Minibinder design against an ArnR1-like winged helix-turn-helix protein

The target is an archaeal ArnR1-like winged helix-turn-helix domain-containing protein, possibly just one domain of it.

Target sequence: MIFVRARGEDGNESGTSKDEPIRRRSSLEIAADMLEAARKGARKTSIMYRANLSHALLQSYLGVLVGEELLNRSGEPERFHLSEKGSKLLRHLQELKRLERAYNRKLELINELLPPNR

Starting binder: MEEEESSERIELALRLLEELERIIEEFRSIMASIARMMASLFGEDPYEIERLWKEFRRQFKEILRRFRERLQ

Folding the sequences together gives this model.
């Protein structure tokens, strides 16, 4: 995920920090968190909690993920599961995370060899 | 000697820069695949994708700028 340290650090909890400007997750980060939460099957409220979503964001993203057949609904009570397409997407998002880490590591090495300042 | 050490550091930095370019290209390829799978999602929040890509390009340009300054 290219969340790149968009603003703050990843250590914030409780979804939205009330004390300071909160870093907004990208649509890809939100989708990844939702897909991960649904990997073994999950109820809507479990996805909301584990992906740290407001009710509005949950409804919006869940509609898109189901409509794109990345998540499948089934059962009573209703549960959401990864489709085959959803599993492929999650693997791509995980690959992006690995590439981002590799990028940052090499950037650090470059900064040691060619310091940005002075 | 000092000139050899400086030349070796520059050579290593050039290799790292080439590796960064390859990572960026692979990242772009995967992003394109994701965009095709999630067209509706990008349509709802296109500014986040454009913003992430724009920031990535900005960081890469800054690295190239610093690199060129050191080679002069």
């Amino acid at each position: 995920m290219i969340f790149v340290r968009a603003r703050g650090e990843d250590g914030n909890e409780s979804g939205t920090s009330k004390d300071e400007p909160i870093r907004r997750r990208s649509s890809l980060e939100i989708a990844a968190d939702m897909l991960e939460a649904a990997r073994k099957g999950a109820r809507k409220t479990s996805i909301m909690y584990r992906a740290n979503l407001s009710h509005a964001l949950l409804q919006s993203y869940l509609g898109v993920l189901v409509g794109e057949e990345l998540l499948n609904r089934s059962g009573e009570p209703e549960r959401f599961h990864l489709s085959e397409k959803g599993s492929k997407l999650l693997r791509h998002l995980q690959e992006l995370k690995r590439l981002e880490r590799a990028y940052n590591r090499k950037l650090e090495l470059i900064n040691e060899l060619l310091p940005p300042n002075r | 000697m000092e000139e050899e050490e400086s030349s070796e550091r520059i050579e290593l930095a050039l290799r790292l820069l080439e590796e960064l370019e390859r990572i960026i290209e692979e990242f772009r390829s995967i992003m394109a695949s994701i965009a095709r799978m999630m067209a509706s999602l990008f349509g709802e929040d296109p500014y986040e994708i454009e913003r992430l890509w724009k920031e990535f390009r900005r960081q890469f340009k800054e690295i190239l700028r610093r690199f060129r300054e050191r080679l002069q």

All structures and binding outcomes here are computed predictions, not assay results.

Step 1 swaps S33->T, I34->F and Q59->I in the starting binder, the first baseline. I34 sits against target L89, H92, L93 and L96, while S33 grazes H92 and Q59 grazes Y103. After these swaps, predicted affinity is much lower. No reliable pose emerges. A phenyl ring may crowd the I34 site, but no swap is isolated.

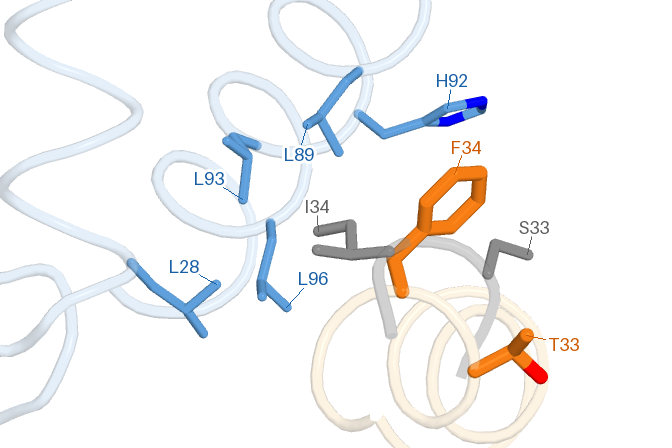
I34->F and S33->T near target L89, H92, L93 and L96, with old side chains gray, new ones orange and target residues blue. Only one of the repeated predictions is pictured each time, with dashes for its possible hydrogen bonds; the description keeps to bonds found in a majority of the models.

Step 2 is M37->R, where the methionine lies against target K85, K88 and L89. In silico, this should lower affinity. The arginine lands near K85, so repulsion between positive charges is a likely cause. Binder S40 also loses its hydrogen bond to target E68.

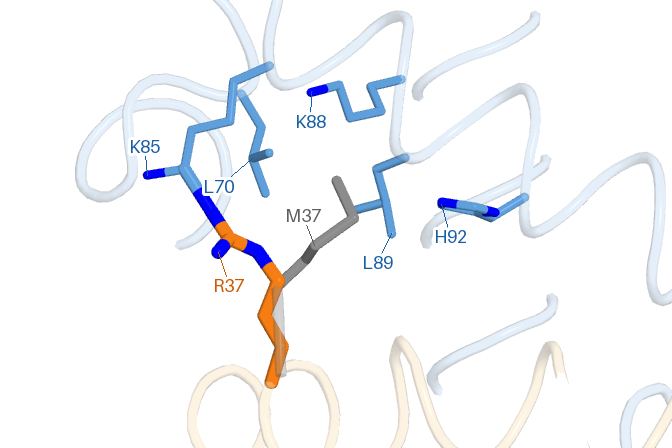
M37->R near target K85, K88, L89 and H92.

Step 3 is E26->D, at a glutamate touching target L99. Compared with the baseline, the variant shows essentially no change in predicted affinity. The shorter acid still reaches L99, so the extra length seems dispensable. The baseline keeps E26.

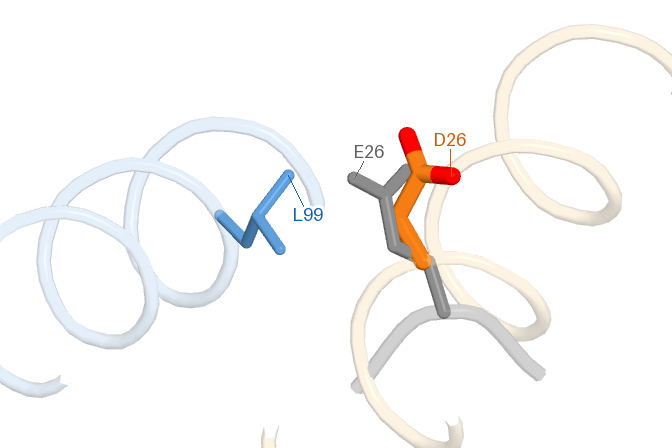
E26->D beside target L99.

Step 4 combines L12->I, L16->V and L20->F in the binder's first helix. L12 contacts target L113, L16 contacts L109 and I110, and L20 contacts Y103, K106 and I110. The computed result for binding is a large loss relative to the baseline. The variant cannot be placed with confidence, perhaps because reshaping successive leucines spoils their fit along the target helix.

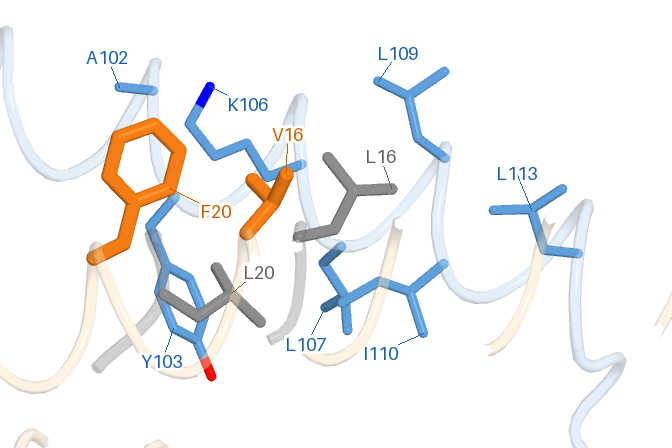
L20->F and L16->V overlaid on the baseline pose, near target Y103, K106, L109 and I110.

Step 5 makes R9->Q, A39->I and R66->Y. R9 rests on target L113, loop residue A39 has no lasting contact, and R66 hydrogen-bonds to N111 and touches P116. With these swaps, modelled affinity is far lower. There is no dependable pose, so loss of the R66 hydrogen bond is only one candidate cause.

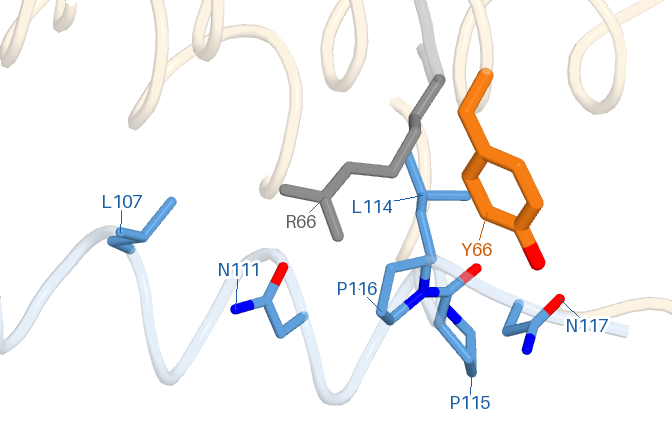
R66->Y overlaid on the baseline pose, near target N111, L114, P115 and P116.

Step 6 is F56->W in the binder's second helix, where the phenylalanine leans on target Y103. In silico, this should raise affinity. W56 keeps that contact, adds target E100 and hydrogen-bonds to Y103 through its own backbone. The larger ring probably covers more of this surface. The variant becomes the baseline.

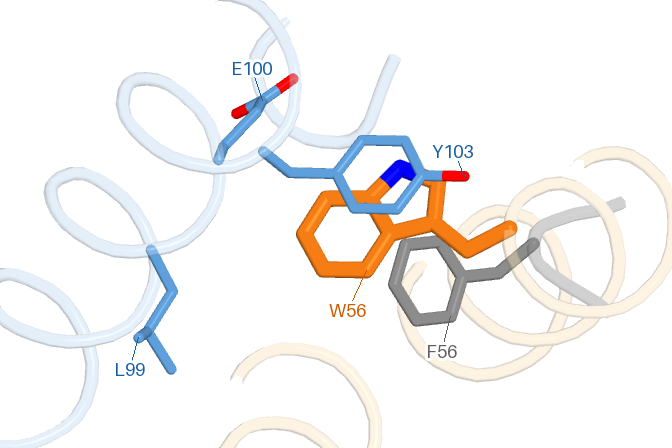
F56->W near target L99, E100 and Y103, with the old binder overlaid on the new pose.

Step 7 brings A13->V, I30->T, M38->W and S40->G. A13 touches target L113 and L114, and I30 touches H92, E95 and L96. In the binder's loop, M38 meets target L28 and L89, and S40 skims V64 and E68. Against the baseline, the variant shows a gain in predicted affinity. W38 adds target S27 and A31, T30 keeps the same partners, V13 retains only L113, and G40 has no stable contact. The indole may fill a hydrophobic hollow, though the credit cannot be divided. All four swaps carry forward.

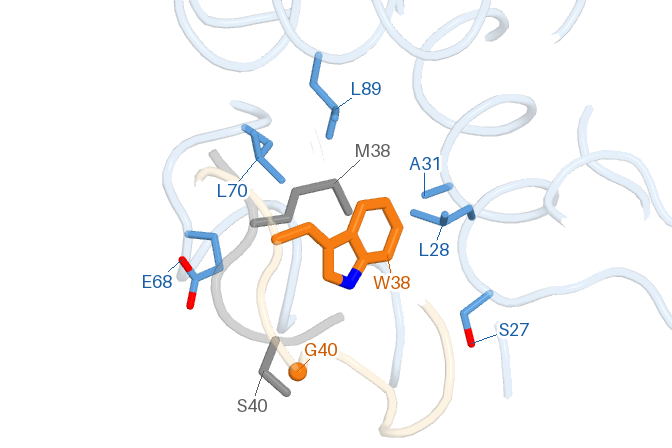
M38->W and S40->G near target S27, L28, A31, E68 and L89.

Step 8 makes R9->A, L17->H and M37->I. R9 contacts target L113, L17 brushes I110, and M37 lies on K85, K88 and L89. Predicted binding shows a large loss relative to the baseline. I37 keeps the same partners, but A9 and H17 hold none. Losing the L113 contact may matter, as may putting polar histidine where leucine could support the binder's fold.

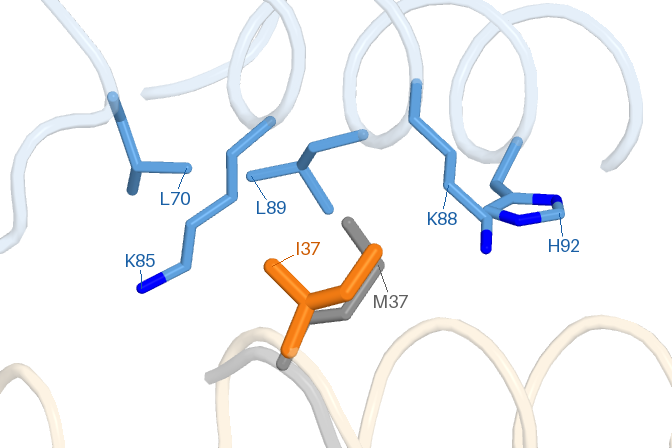
M37->I near target K85, K88, L89 and H92.

Step 9 combines L16->F, L17->V, E19->Y and L20->F. L16 touches target K106, L109 and I110, L17 grazes I110, E19 forms a salt bridge with K106, and L20 touches Y103, K106 and I110. After these swaps, computed affinity is much lower. F20 keeps its partners, F16 shifts to I110 and L113, and V17 loses contact. Y19 trades the salt bridge for a hydrogen bond to the backbone of target A102. Binder R9 and V13 both leave L113, suggesting that the rings displace this end of the helix.

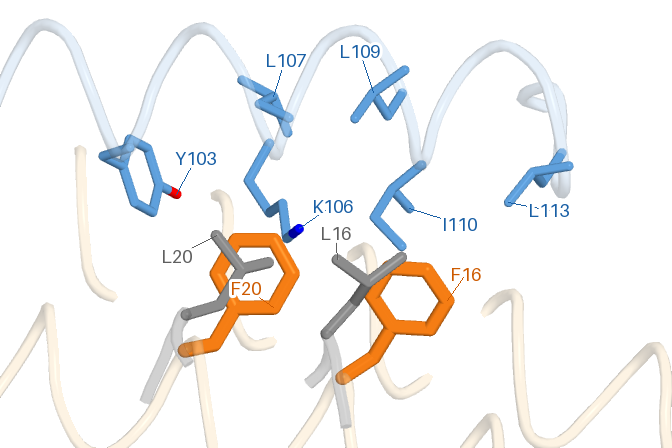
L20->F and L16->F near target Y103, K106, L109, I110 and L113.

Step 10 makes I23->M, M37->R, E48->V and R66->F. I23 nestles among target L99, A102, Y103 and K106, M37 meets K85, K88 and L89, and E48 skims M1 and S26. R66 hydrogen-bonds to target N111 and the L114 backbone and touches P116. In silico, these swaps should sharply lower affinity. No trustworthy pose results. R37 is already unfavorable alone, and a phenylalanine side chain cannot supply the hydrogen bonds of R66.

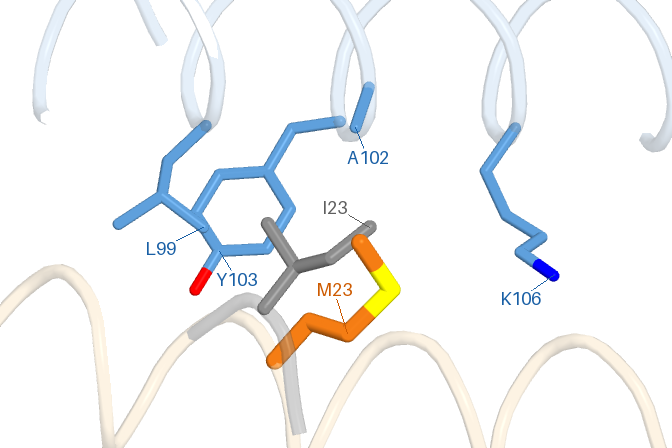
I23->M near target L99, A102, Y103 and K106.

Step 11 is S33->E, at a serine now resting on target H92. Compared with the baseline, predicted affinity is about unchanged. E33 touches the same histidine without forming a salt bridge, so the charge apparently adds little. The baseline keeps S33.

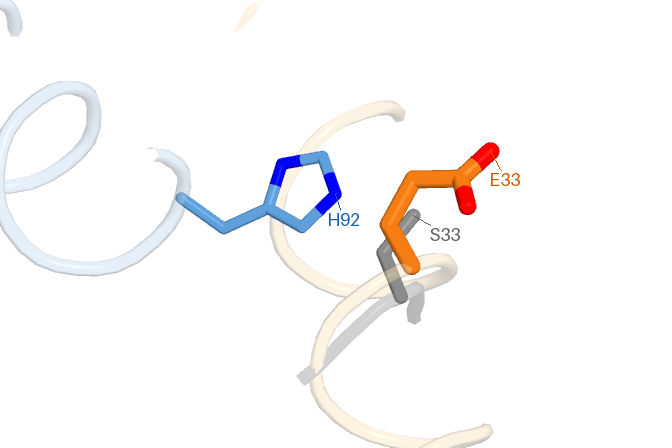
S33->E beside target H92.

Step 12 brings R9->M, F27->D, M37->S and E48->D. R9 contacts target L113, F27 covers L96 and L99, M37 meets K85, K88 and L89, and E48 grazes M1 and S26. The modelled result for binding is a large loss. The pose is too uncertain to read. Placing a charged aspartate against leucines is a plausible cause, though it is not tested alone.

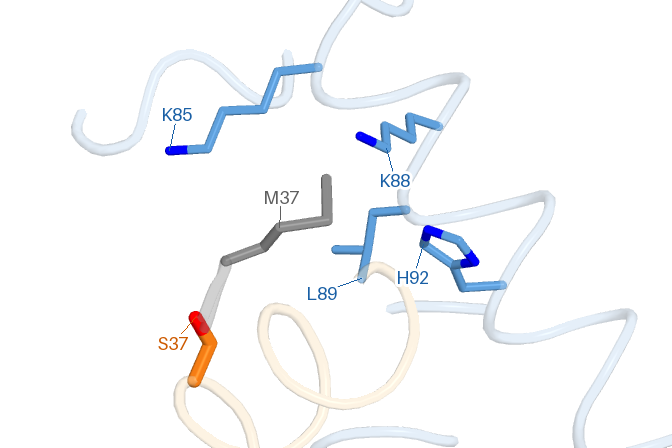
M37->S overlaid on the baseline pose, near target K85, K88, L89 and H92.

Step 13 is M37->T, again at the methionine on target K85, K88 and L89. After this swap, predicted affinity is about the same. T37 gives up K88 but holds K85 and L89. A small neutral residue seems sufficient here, which fits charge being the problem with arginine. M37 stays.

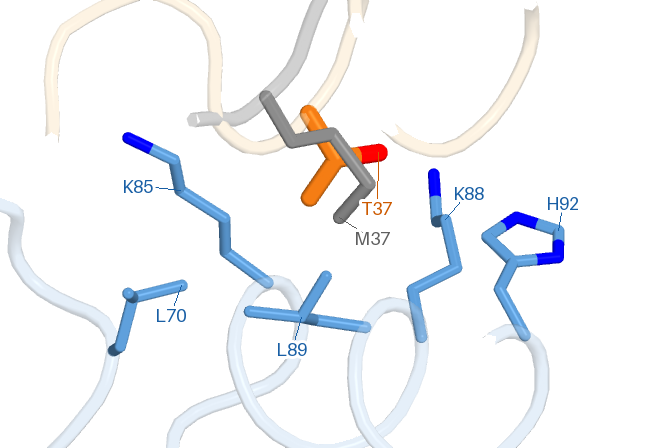
M37->T near target K85, K88, L89 and H92.

Step 14 combines L12->I, I34->L and W56->F. L12 touches target L113, I34 touches L89, H92, L93 and L96, and W56 spans E100 and Y103. In silico, these swaps should lower affinity. I12 keeps L113, but L34 loses L89 and F56 loses E100. Undoing step 6 probably accounts for some of the drop.

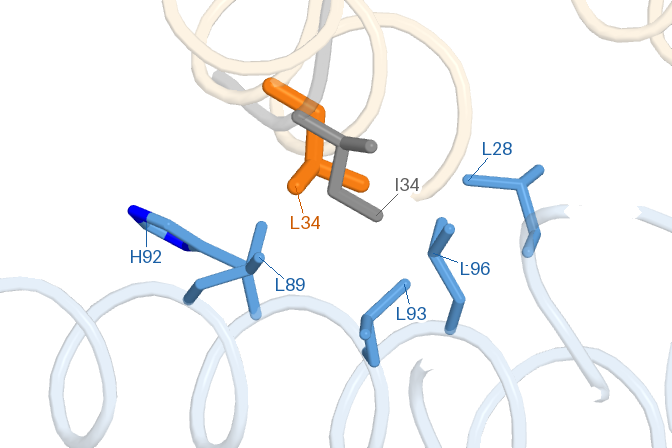
I34->L near target L89, H92, L93 and L96.

Step 15 makes I23->F, L41->R and F42->Y. I23 contacts target L99, A102, Y103 and K106. In the binder's loop, L41 meets target V64 and E68, and F42 meets S27, Y61 and V64. Relative to the baseline, the variant shows a loss of predicted affinity. R41 gains a salt bridge to E68 and Y42 a hydrogen bond to target S60, but binder F23 and F27 lose L99, and W38 loses L89. The new polar contacts may not repay the lost hydrophobic ones.

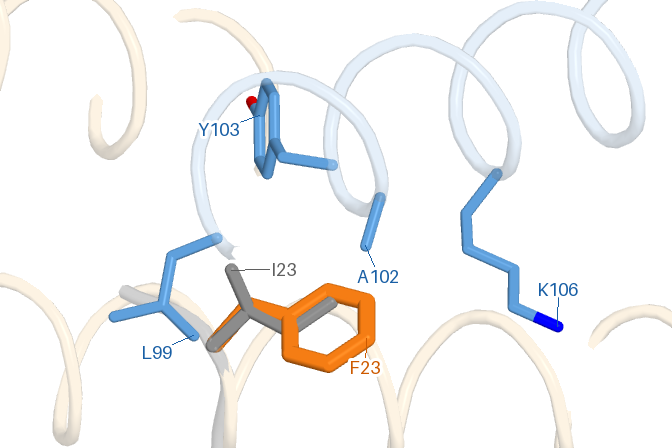
I23->F near target L99, A102, Y103 and K106.

Step 16 brings I49->L, L52->T and E55->R in the binder's second helix. I49 touches target L28, L52 touches M1, and E55 has no consistent partner. The computed result for binding is a gain over the baseline. L49 reaches target I2 and L96 as well as L28, R55 takes over M1, and T52 only grazes I2. Leucine's shape may suit this hydrophobic cluster better, though its effect is not isolated. All three swaps join the baseline.

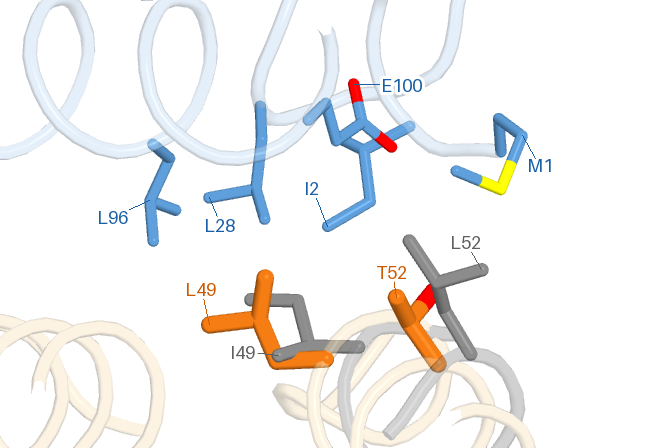
I49->L and L52->T near target M1, I2, L28 and L96.

Step 17 makes L17->I, L20->V, E44->K and E48->Q. L17 brushes target I110, L20 touches Y103, K106 and I110, and E44 and E48 hydrogen-bond to S27 and S26 respectively. After these swaps, modelled affinity is roughly the same. I17 still brushes I110, V20 loses it, and both hydrogen bonds disappear. These contacts may be dispensable, or the effects may offset each other. The baseline stands.

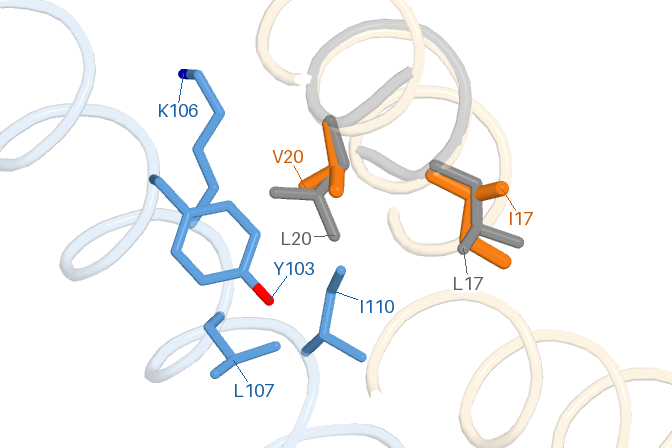
L20->V and L17->I near target Y103, K106, L107 and I110.

Step 18 tries M37->T on the updated baseline, where the methionine still meets target K85, K88 and L89. In silico, it should not appreciably alter affinity. T37 again keeps K85 and L89, suggesting that the K88 contact is worth little. The swap is not kept.

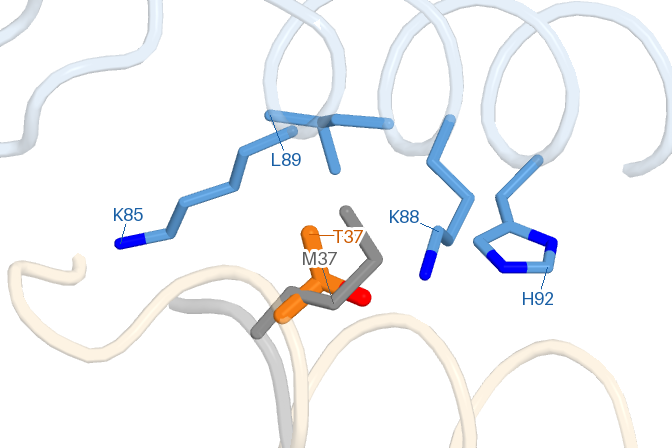
M37->T near target K85, K88, L89 and H92.

The best design is the one from step 16, carrying A13->V, I30->T, M38->W, S40->G, I49->L, L52->T, E55->R and F56->W. It has a confidently modelled interface and is predicted to bind far better than the start.

Final binder: MEEEESSERIELVLRLLEELERIIEEFRSTMASIARMWAGLFGEDPYELERTWKRWRRQFKEILRRFRERLQ

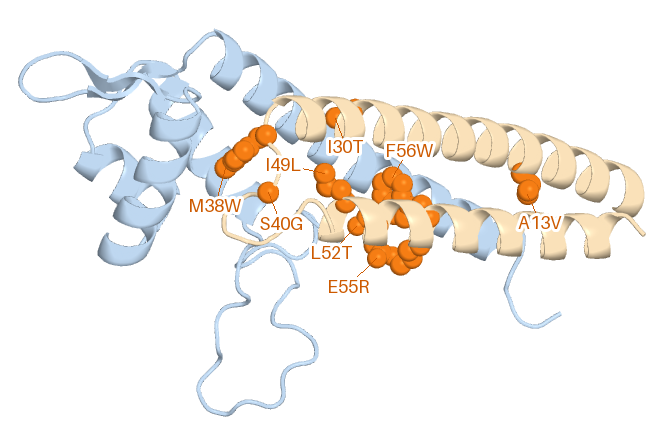
The final complex, with the target pale blue, the binder pale orange and the changed side chains as orange spheres.

The predictions favor a hydrophobic binder face along the target helix from L89 to L113. It is carried by aliphatic residues at binder positions 12, 16, 20, 23 and 34, together with F27. Tryptophan at binder 56, against target E100 and Y103, is the only gain traced to a single swap. Binder W38 on target A31 and L89, and L49 on I2, L28 and L96, are favored as parts of groups. The best design also retains the salt bridge from binder E19 to target K106, and the hydrogen bonds from binder R66 to target N111 and the L114 backbone.

Binder 26 tolerates either acid, 33 accepts serine or glutamate, and 37 accepts methionine or threonine. The predictions argue against arginine at binder 37, beside target K85. Less certainly, since these swaps occur only in groups, they disfavor aromatic rings at binder 16, 20, 23 and 34, aspartate at 27, and replacing R9 or R66.